# Side-chain replacements in a nanobody directed against a cytotoxin

The starting design was a 114-residue nanobody (VHH), modelled with all three CDR loops and part of its framework against a cytotoxin, or possibly one domain of it, from unclassified Candidatus Omnitrophota. All structures and binding effects described here were computed, and none was measured in a laboratory.

Target sequence: MRVFYFNSFLRVFKKFSCQQQAQINSAVAGFISCLENKTPASSGIGLKKLTSQLWEIRIGIDLRVVFSIDQDALNLVFIGNHDEIRKYLKHNNR

Starting design: DVQLQESGGGLVQAGGSLRLSCAASGSISDILGMGWWRQAPGKEREFVARIFPNGWERLADSVKGRFTISIDSAENTLALQMNRLKPEDTAVYYCFALEHDFYWGQGTQVTVSS

Co-folded model of the target and the binder:
Amino acid sequence: MRVFYFNSFLRVFKKFSCQQQAQINSAVAGFISCLENKTPASSGIGLKKLTSQLWEIRIGIDLRVVFSIDQDALNLVFIGNHDEIRKYLKHNNR
Amino acid sequence: DVQLQESGGGLVQAGGSLRLSCAASGSISDILGMGWWRQAPGKEREFVARIFPNGWERLADSVKGRFTISIDSAENTLALQMNRLKPEDTAVYYCFALEHDFYWGQGTQVTVSS
Repeated sequence: MRVFYFNSFLRVFKKFSCQQQAQINSAVAGFISCLENKTPASSGIGLKKLTSQLWEIRIGIDLRVVFSIDQDALNLVFIGNHDEIRKYLKHNNR
Repeated sequence: DVQLQESGGGLVQAGGSLRLSCAASGSISDILGMGWWRQAPGKEREFVARIFPNGWERLADSVKGRFTISIDSAENTLALQMNRLKPEDTAVYYCFALEHDFYWGQGTQVTVSS
């Protein structure tokens, strides 16, 4: 599986502390492992469909990653809390 | 929650074929991905194949070239075509769906005799 990081994701990601970045990276790696079927089941993966092509996963108490899957590519589109994701979707669904 | 029901298992001789089906409750378009795992007696569950609604699929190395996975959106079903079956393919085959979490079917037995 190929993984692409969108600028919209990276711009927010870079504002997190090193410790938070490591937690986010670990959660994303765990999700990729599930998608690549290296783990048989996820415990509380917290997926939600946002649009026909966009999904979110919960990776912390208040933190979620917006992603899409296009062919064999996982696109990491955005990261934020519930309200930040709602704002992101409004600005990008014109 | 998604409910999954497998069918199509049975007894087949080595070199034979079987087609497994998995019916899902609810629209497959609301499911991120679906697939198959299997569990042989005394072993842990093993990945077999998965597919996303966008057509992206992956098969385990042990079944590549022999198994084909597909989604029938009109019938809201997942299928696994298993060709050139071997005794080591003997297992209970579980359908799974990834919606807001992982959901598993109850399993269907596949037995391949030598």

Residues are numbered sequentially along each chain, without an antibody scheme. In CDR1, S29 made a backbone hydrogen bond to target K49, and L32 lay against target W55, F67 and I69. In CDR2, F52 covered target L35 and I69, W56 met target M1, I69, Q71 and D72, and R50, N54 and R58 bonded to the target backbone. CDR3 ran along target G44 to L47, its F102 resting on target C34 and A41, while framework W37 and F47 faced the target loop around N37.

Each variant was compared with the baseline, the best design up to that point.

## The binder residues facing target L35

Replacing R with L at position 50 lowered predicted binding. Binder R50 had hydrogen-bonded to the backbone of target L35 and rested against target N37, whereas the variant could not be placed on the target reliably. Leucine is shorter and has no side-chain donor, so it may have been unable to serve this polar site.

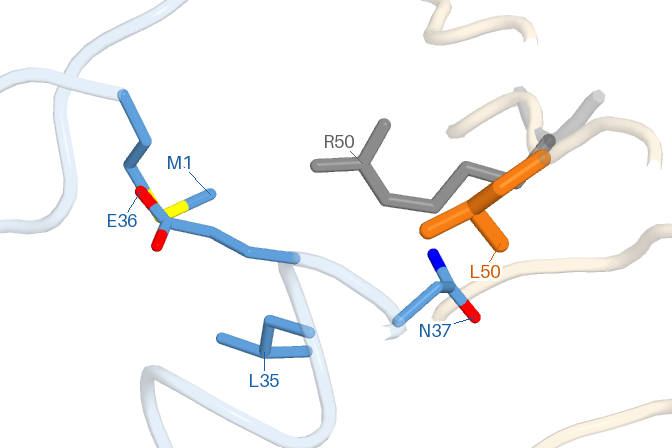
R to L at position 50 near target L35, E36 and N37, with the old side chain gray, the new one orange and target residues blue. In every panel, a dashed line is a polar contact in that particular model; the text goes by what most predictions agree on, which may be fewer bonds.

As a variant of the baseline, G to M at position 33 was predicted to be a stronger binder. Glycine had made no lasting contact, but methionine reached target L35, and binder F52 gained a contact with target M1. The flexible, nonpolar side chain probably filled vacant space beside the target helix. M33 was carried forward.

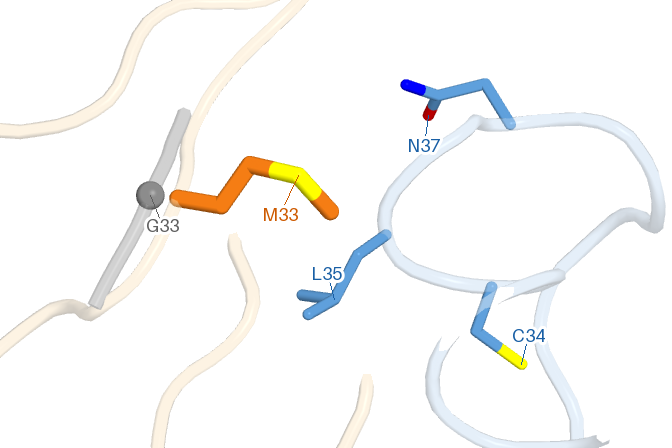
G to M at position 33, with target C34, L35 and N37.

## CDR3 along target S43 to L47, with accompanying loop replacements

With D to I at position 101, the binder likely ranked far below the baseline in predicted binding. Aspartate had touched target S43 and hydrogen-bonded to the backbone of target G44. Isoleucine merely leaned on G44, and binder H100 lost its backbone bond to target L47. In this arrangement, a branched hydrophobic group seemed poorly suited to the polar loop.

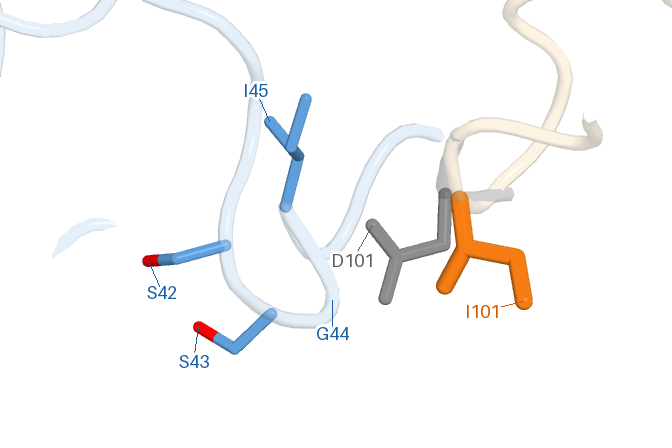
D to I at position 101, with target S42 to I45.

After H to E at position 100, predicted binding stayed put. Histidine had paired its backbone with target G46 and L47, and glutamate kept the L47 bond. Because the pairing used main-chain atoms, it could plausibly survive a change of side chain.

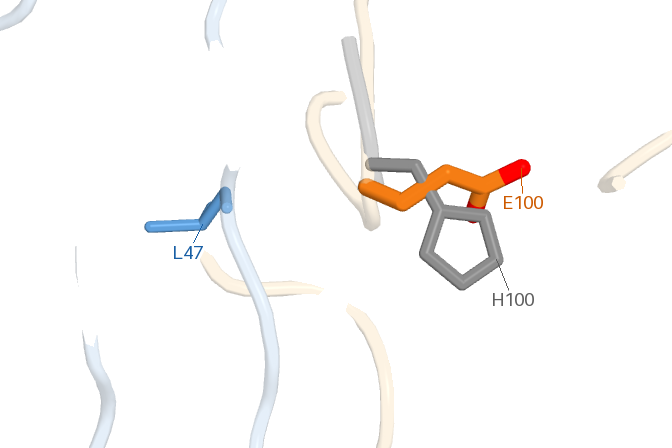
H to E at position 100, with target L47.

A variant combining P to L at position 53, N to S at position 54 and H to E at position 100 was predicted to bind as well as the baseline. Neither residue at 53 engaged the target steadily. Serine gave up the asparagine's hydrogen bond to the backbone of target I69, while E100 remained paired with target L47. The I69 bond appeared dispensable in this combination.

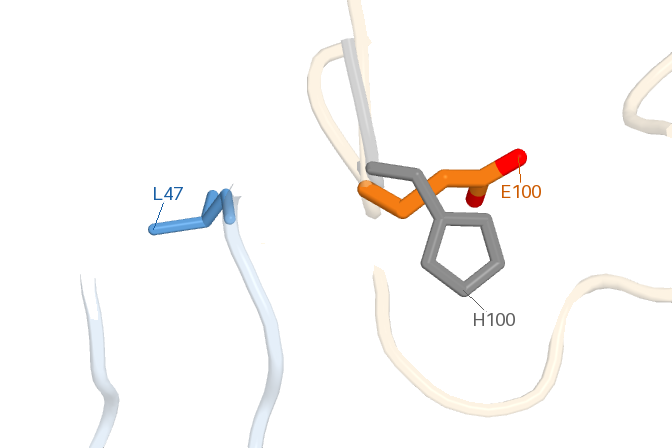
H to E at position 100 in this variant, with target L47.

With I to T at position 31, R to M at position 58 and H to M at position 100, the binder likely ranked alongside the baseline in predicted binding. Both residues at 31 only grazed target W55. M58 exchanged a hydrogen bond to the backbone of target E36 for a faint contact. M100 kept the bond to target L47, again suggesting that the main chain mattered most there.

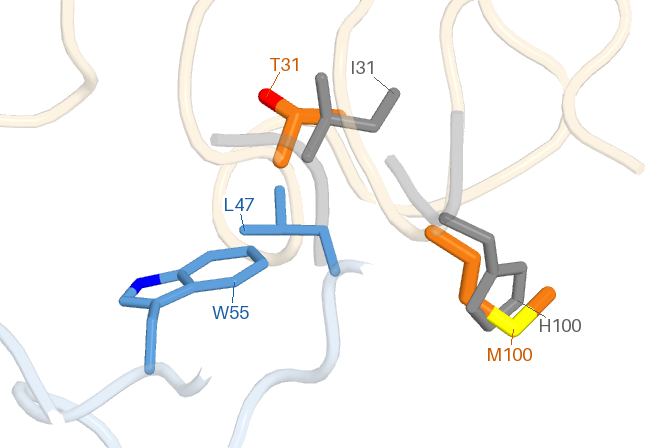
H to M at position 100 and I to T at position 31, with target L47 and W55.

Predicted binding went down with S to D at position 29, E to G at position 99 and D to G at position 101. D29 lost the backbone bond to target K49, and position 99 remained marginal to target L47. G101 withdrew from target S43 and G44, and binder H100 lost its bond to L47. Two glycines may have loosened CDR3, although no single replacement could be blamed.

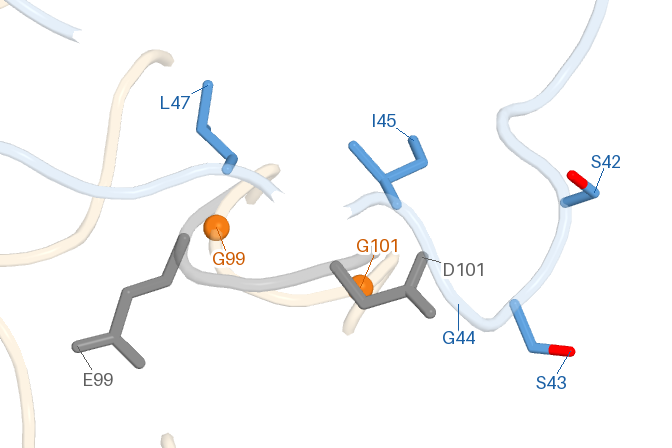
D to G at position 101 and E to G at position 99, with target S42 to I45 and L47.

## CDR1 and CDR2 over the target strands, and neighbouring CDR3

The variant carrying D to Y at position 30, F to I at position 52 and D to T at position 101 was predicted to be a far weaker binder. No dependable bound structure emerged. Previously, D30 had brushed target K49 and W55, F52 had covered target M1, L35 and I69, and D101 had bonded to target G44. Losing either the aromatic ring or that bond could have contributed.

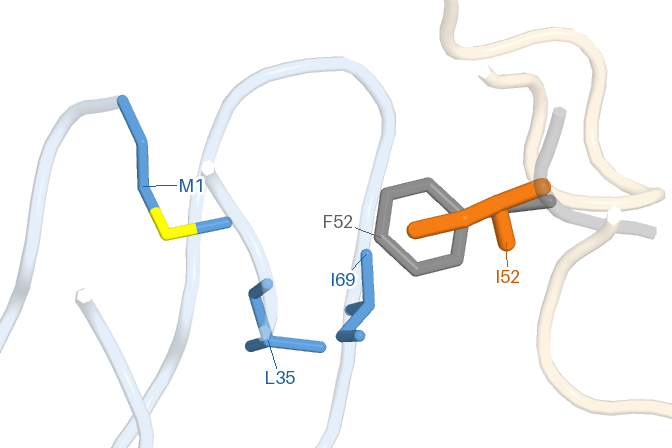
F to I at position 52, with target M1, L35 and I69.

With I to V at position 31, the binder likely ranked level with the baseline in predicted binding. Valine, one carbon smaller, skimmed target W55 as isoleucine had. Binder F52 lost contact with target L35, and binder W56 with target M1, at no apparent cost.

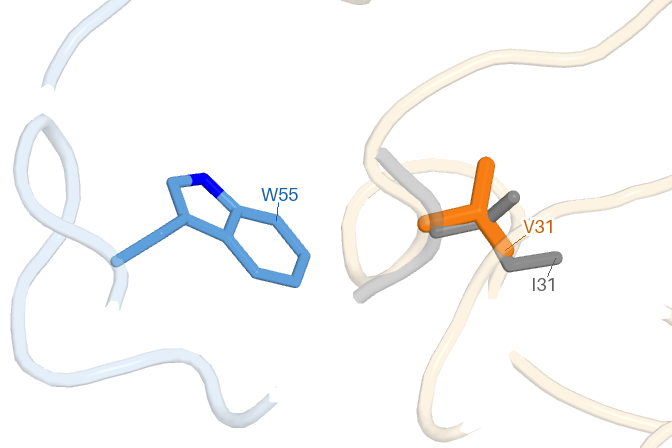
I to V at position 31, with target W55.

Predicted binding went up with W to A at position 56, L to P at position 98 and E to G at position 99. Alanine retained target Q71 and D72 but released M1. Position 98 shifted from target I45 and L47 to L35, while position 99 still hardly met L47. Binder L32 gained target F31 and L35 but lost I69, and framework R45 reached target T39. Binder F52 left target L35, and H100 lost its backbone bond to target L47.

Removing a bulky ring and reshaping CDR3 may have let the binder settle against the target helix, though the credit could not be divided. All three replacements joined M33 in the baseline.

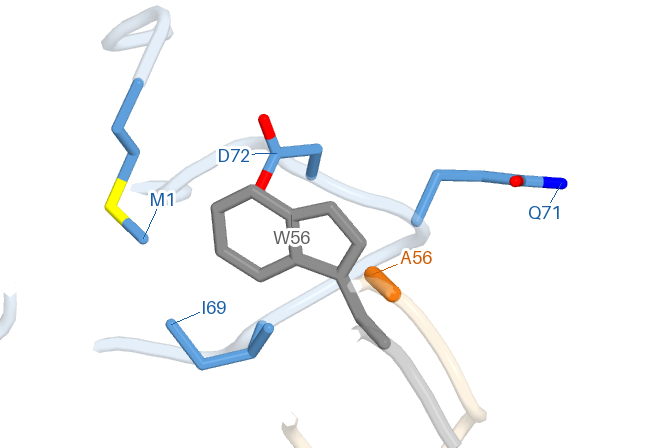
W to A at position 56, with target M1, I69, Q71 and D72.

## The target loops at Q71 and P40 to G46

As a variant of this baseline, N to S at position 54 with H to E at position 100 and F to E at position 102 was predicted to be a weaker binder. N54 had both touched target Q71 and bonded to its backbone, and serine kept only the bond. E100 paired with target L47, which histidine had only grazed. F102 had spanned target C34, P40, S43 and I45, whereas glutamate met only A41. New polar contacts, including a salt bridge from binder D30 to target K49, apparently failed to offset the lost packing.

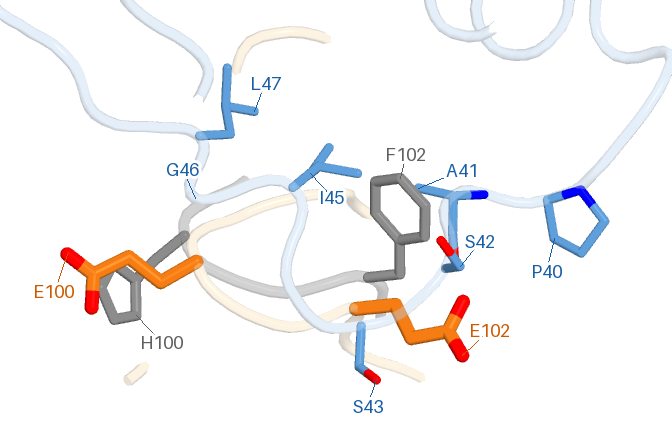
F to E at position 102 and H to E at position 100, with target P40 to S43 and I45 to L47.

With N to S at position 54 alone, the binder likely ranked far below the baseline in predicted binding. The shorter serine lost the hydrogen bond and scarcely reached target Q71. Binder L32 left target F31 and L35, and binder R50 lost a salt bridge to target E36. Serine had been tolerated in an earlier combination, so asparagine may have become important once it engaged Q71.

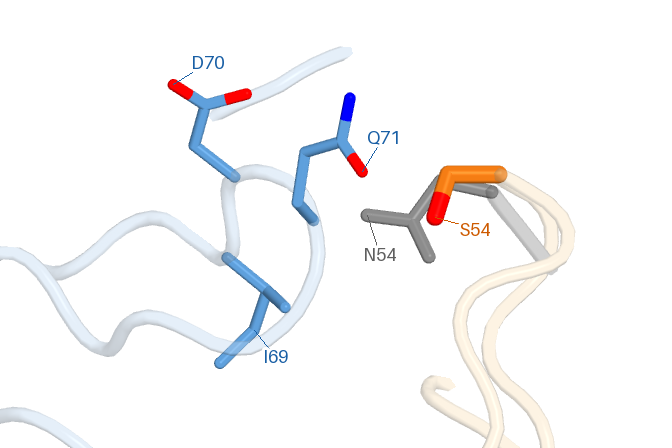
N to S at position 54, with target I69, D70 and Q71.

Predicted binding fell with E to T at position 57, P to L at position 98 and H to E at position 100. Position 57 made no steady contact in either form, and position 100 remained peripheral. The restored leucine moved from target L35 back to I45 and L47, while binder L32 lost target F31 and L35. This was consistent with proline favouring the helix contacts, without isolating its effect.

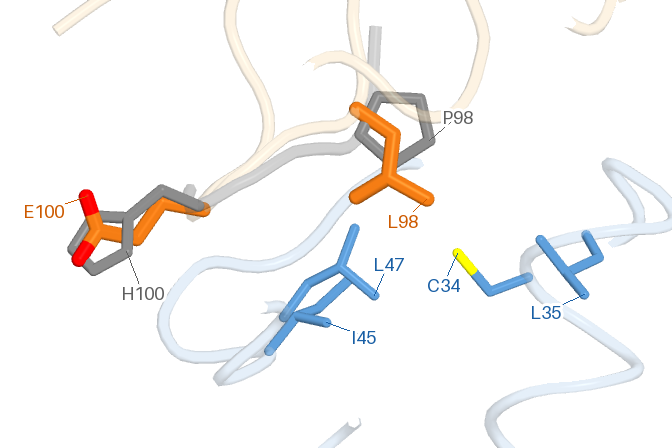
P to L at position 98 and H to E at position 100, with target C34, L35, I45 and L47.

The variant with S to D at position 29, H to E at position 100 and D to G at position 101 was predicted to be an equally effective binder. D29 preserved the backbone bond to target K49, and E100 lay against the oppositely charged target K48. Binder W37 lost target T39, and binder P98 lost target L35. G101 made no steady contact, but D101 had only brushed target S43 and G44 in this baseline, perhaps leaving little to lose.

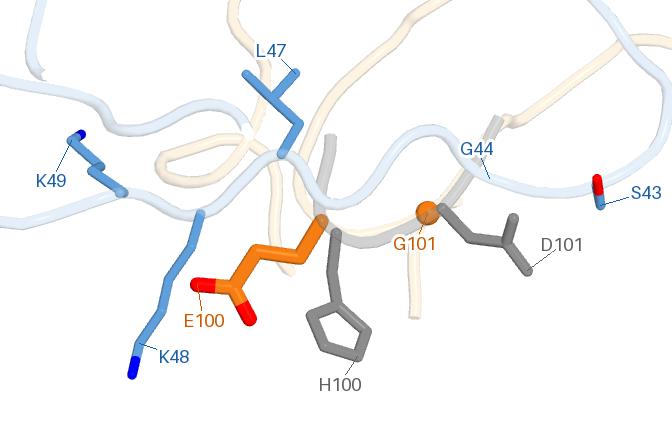
H to E at position 100 and D to G at position 101, with target S43, G44 and L47 to K49.

With F to E at position 102 alone, the binder likely ranked far below the baseline in predicted binding. Glutamate left target C34, P40, S43 and I45 for A41 and S42, and binder L32, R45 and F47 lost contacts as well. A carboxylate was presumably a poor substitute for a ring in this largely nonpolar patch. The earlier variant containing both E102 and S54 had suffered less, so these effects were not additive.

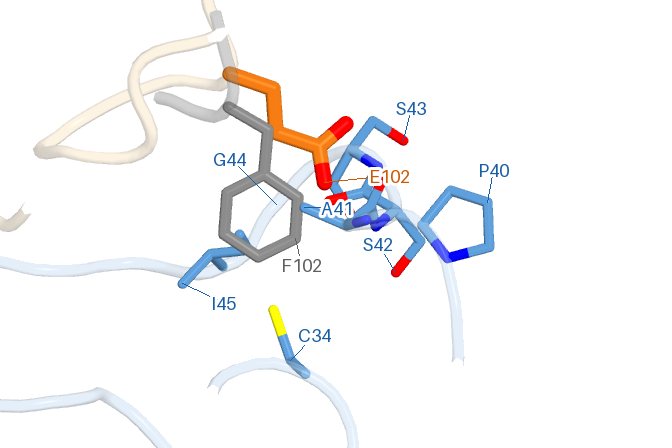
F to E at position 102, with target C34 and P40 to I45.

On this baseline, H to E at position 100 alone reduced predicted binding. Where histidine had grazed target L47, glutamate paired its backbone with target I45 and G46, and binder G99 bonded to L47. However, binder L32 lost target F31 and L35, and binder R45 lost target T39. A replacement that had once been neutral may now have drawn the binder away from the helix.

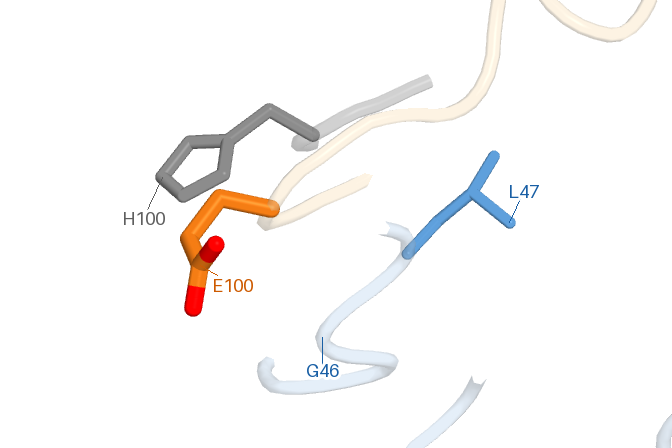
H to E at position 100, with target G46 and L47.

## The target face from K49 and W55 to I69

As a variant of the baseline, I to M at position 31 was predicted to be a far weaker binder. Both side chains only skimmed target W55, so the direct contacts did not explain the result. Binder D30 gained a salt bridge to target K49, but binder L32, R45 and F47 lost target L35, T39 and E36, respectively. Isoleucine, valine and threonine all branch at the beta carbon, which may help shape CDR1, although the latter two were tried on an earlier baseline.

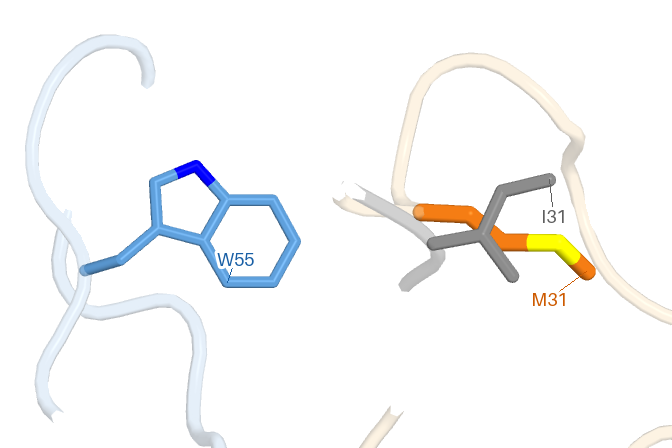
I to M at position 31, with target W55.

With F to L at position 52, the binder likely ranked far below the baseline in predicted binding. Phenylalanine had bridged target M1 and I69, whereas leucine reached only I69. Binder N54 lost its bond to target Q71, and binder A56 left target D72. Hydrophobicity alone seemed insufficient, and the broad ring probably helped to seat CDR2.

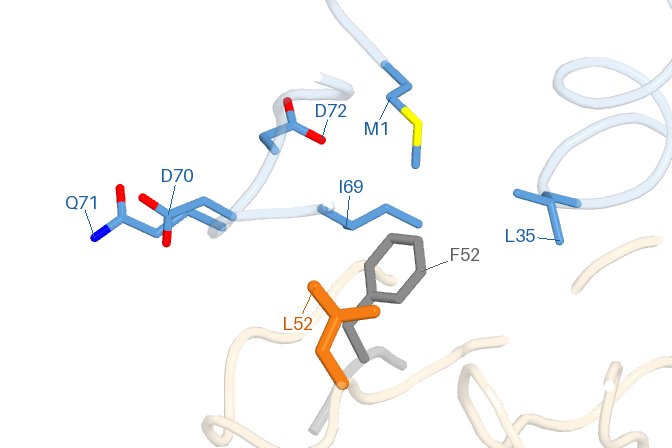
F to L at position 52, with target M1, L35 and I69 to D72.

After S to D at position 29 alone, predicted binding stayed put. The backbone bond to target K49 persisted, although binder P98 lost contact with target L35. The added negative charge brought no evident benefit, as might be expected for a main-chain contact.

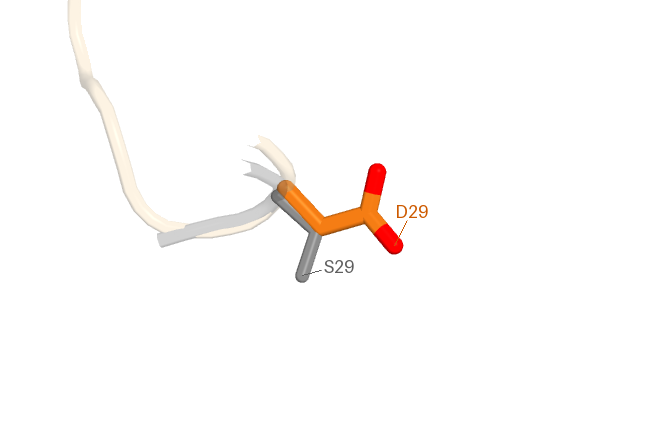
S to D at position 29, with no target residue close enough to be drawn.

## The interface as a whole

The best design carried G to M at position 33, W to A at position 56, L to P at position 98 and E to G at position 99. It was predicted to bind far better than the starting design, with moderate confidence in the modelled interface.

Final design: DVQLQESGGGLVQAGGSLRLSCAASGSISDILMMGWWRQAPGKEREFVARIFPNGAERLADSVKGRFTISIDSAENTLALQMNRLKPEDTAVYYCFAPGHDFYWGQGTQVTVSS

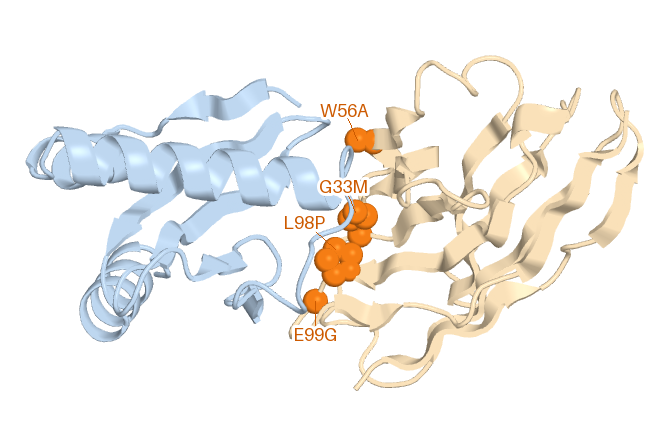
The final complex, with the target pale blue, the binder pale orange and side chains differing from the start as orange spheres.

The predictions favoured nonpolar packing around target L35, supplied by binder L32, M33, W37 and P98, with L32 also reaching target F31, L47, W55 and F67. They favoured phenylalanine at binder position 52, over target M1 and I69, and at 102, over target C34, P40, S43 and I45. Polar sites were served by binder N54 at target Q71 and by R50, which formed salt bridges with target E36 and D72. A56 and G99 were supported only jointly with P98.

The predictions argued against leucine at binder position 50 or 52, glutamate at 102, methionine at 31 and isoleucine at 101, and, in the final arrangement, against serine at 54 or glutamate at 100 alone. Position 29 accepted either serine or aspartate. Extra hydrogen bonds or salt bridges did not rescue predicted binding in variants where binder L32 lost its contact with target L35.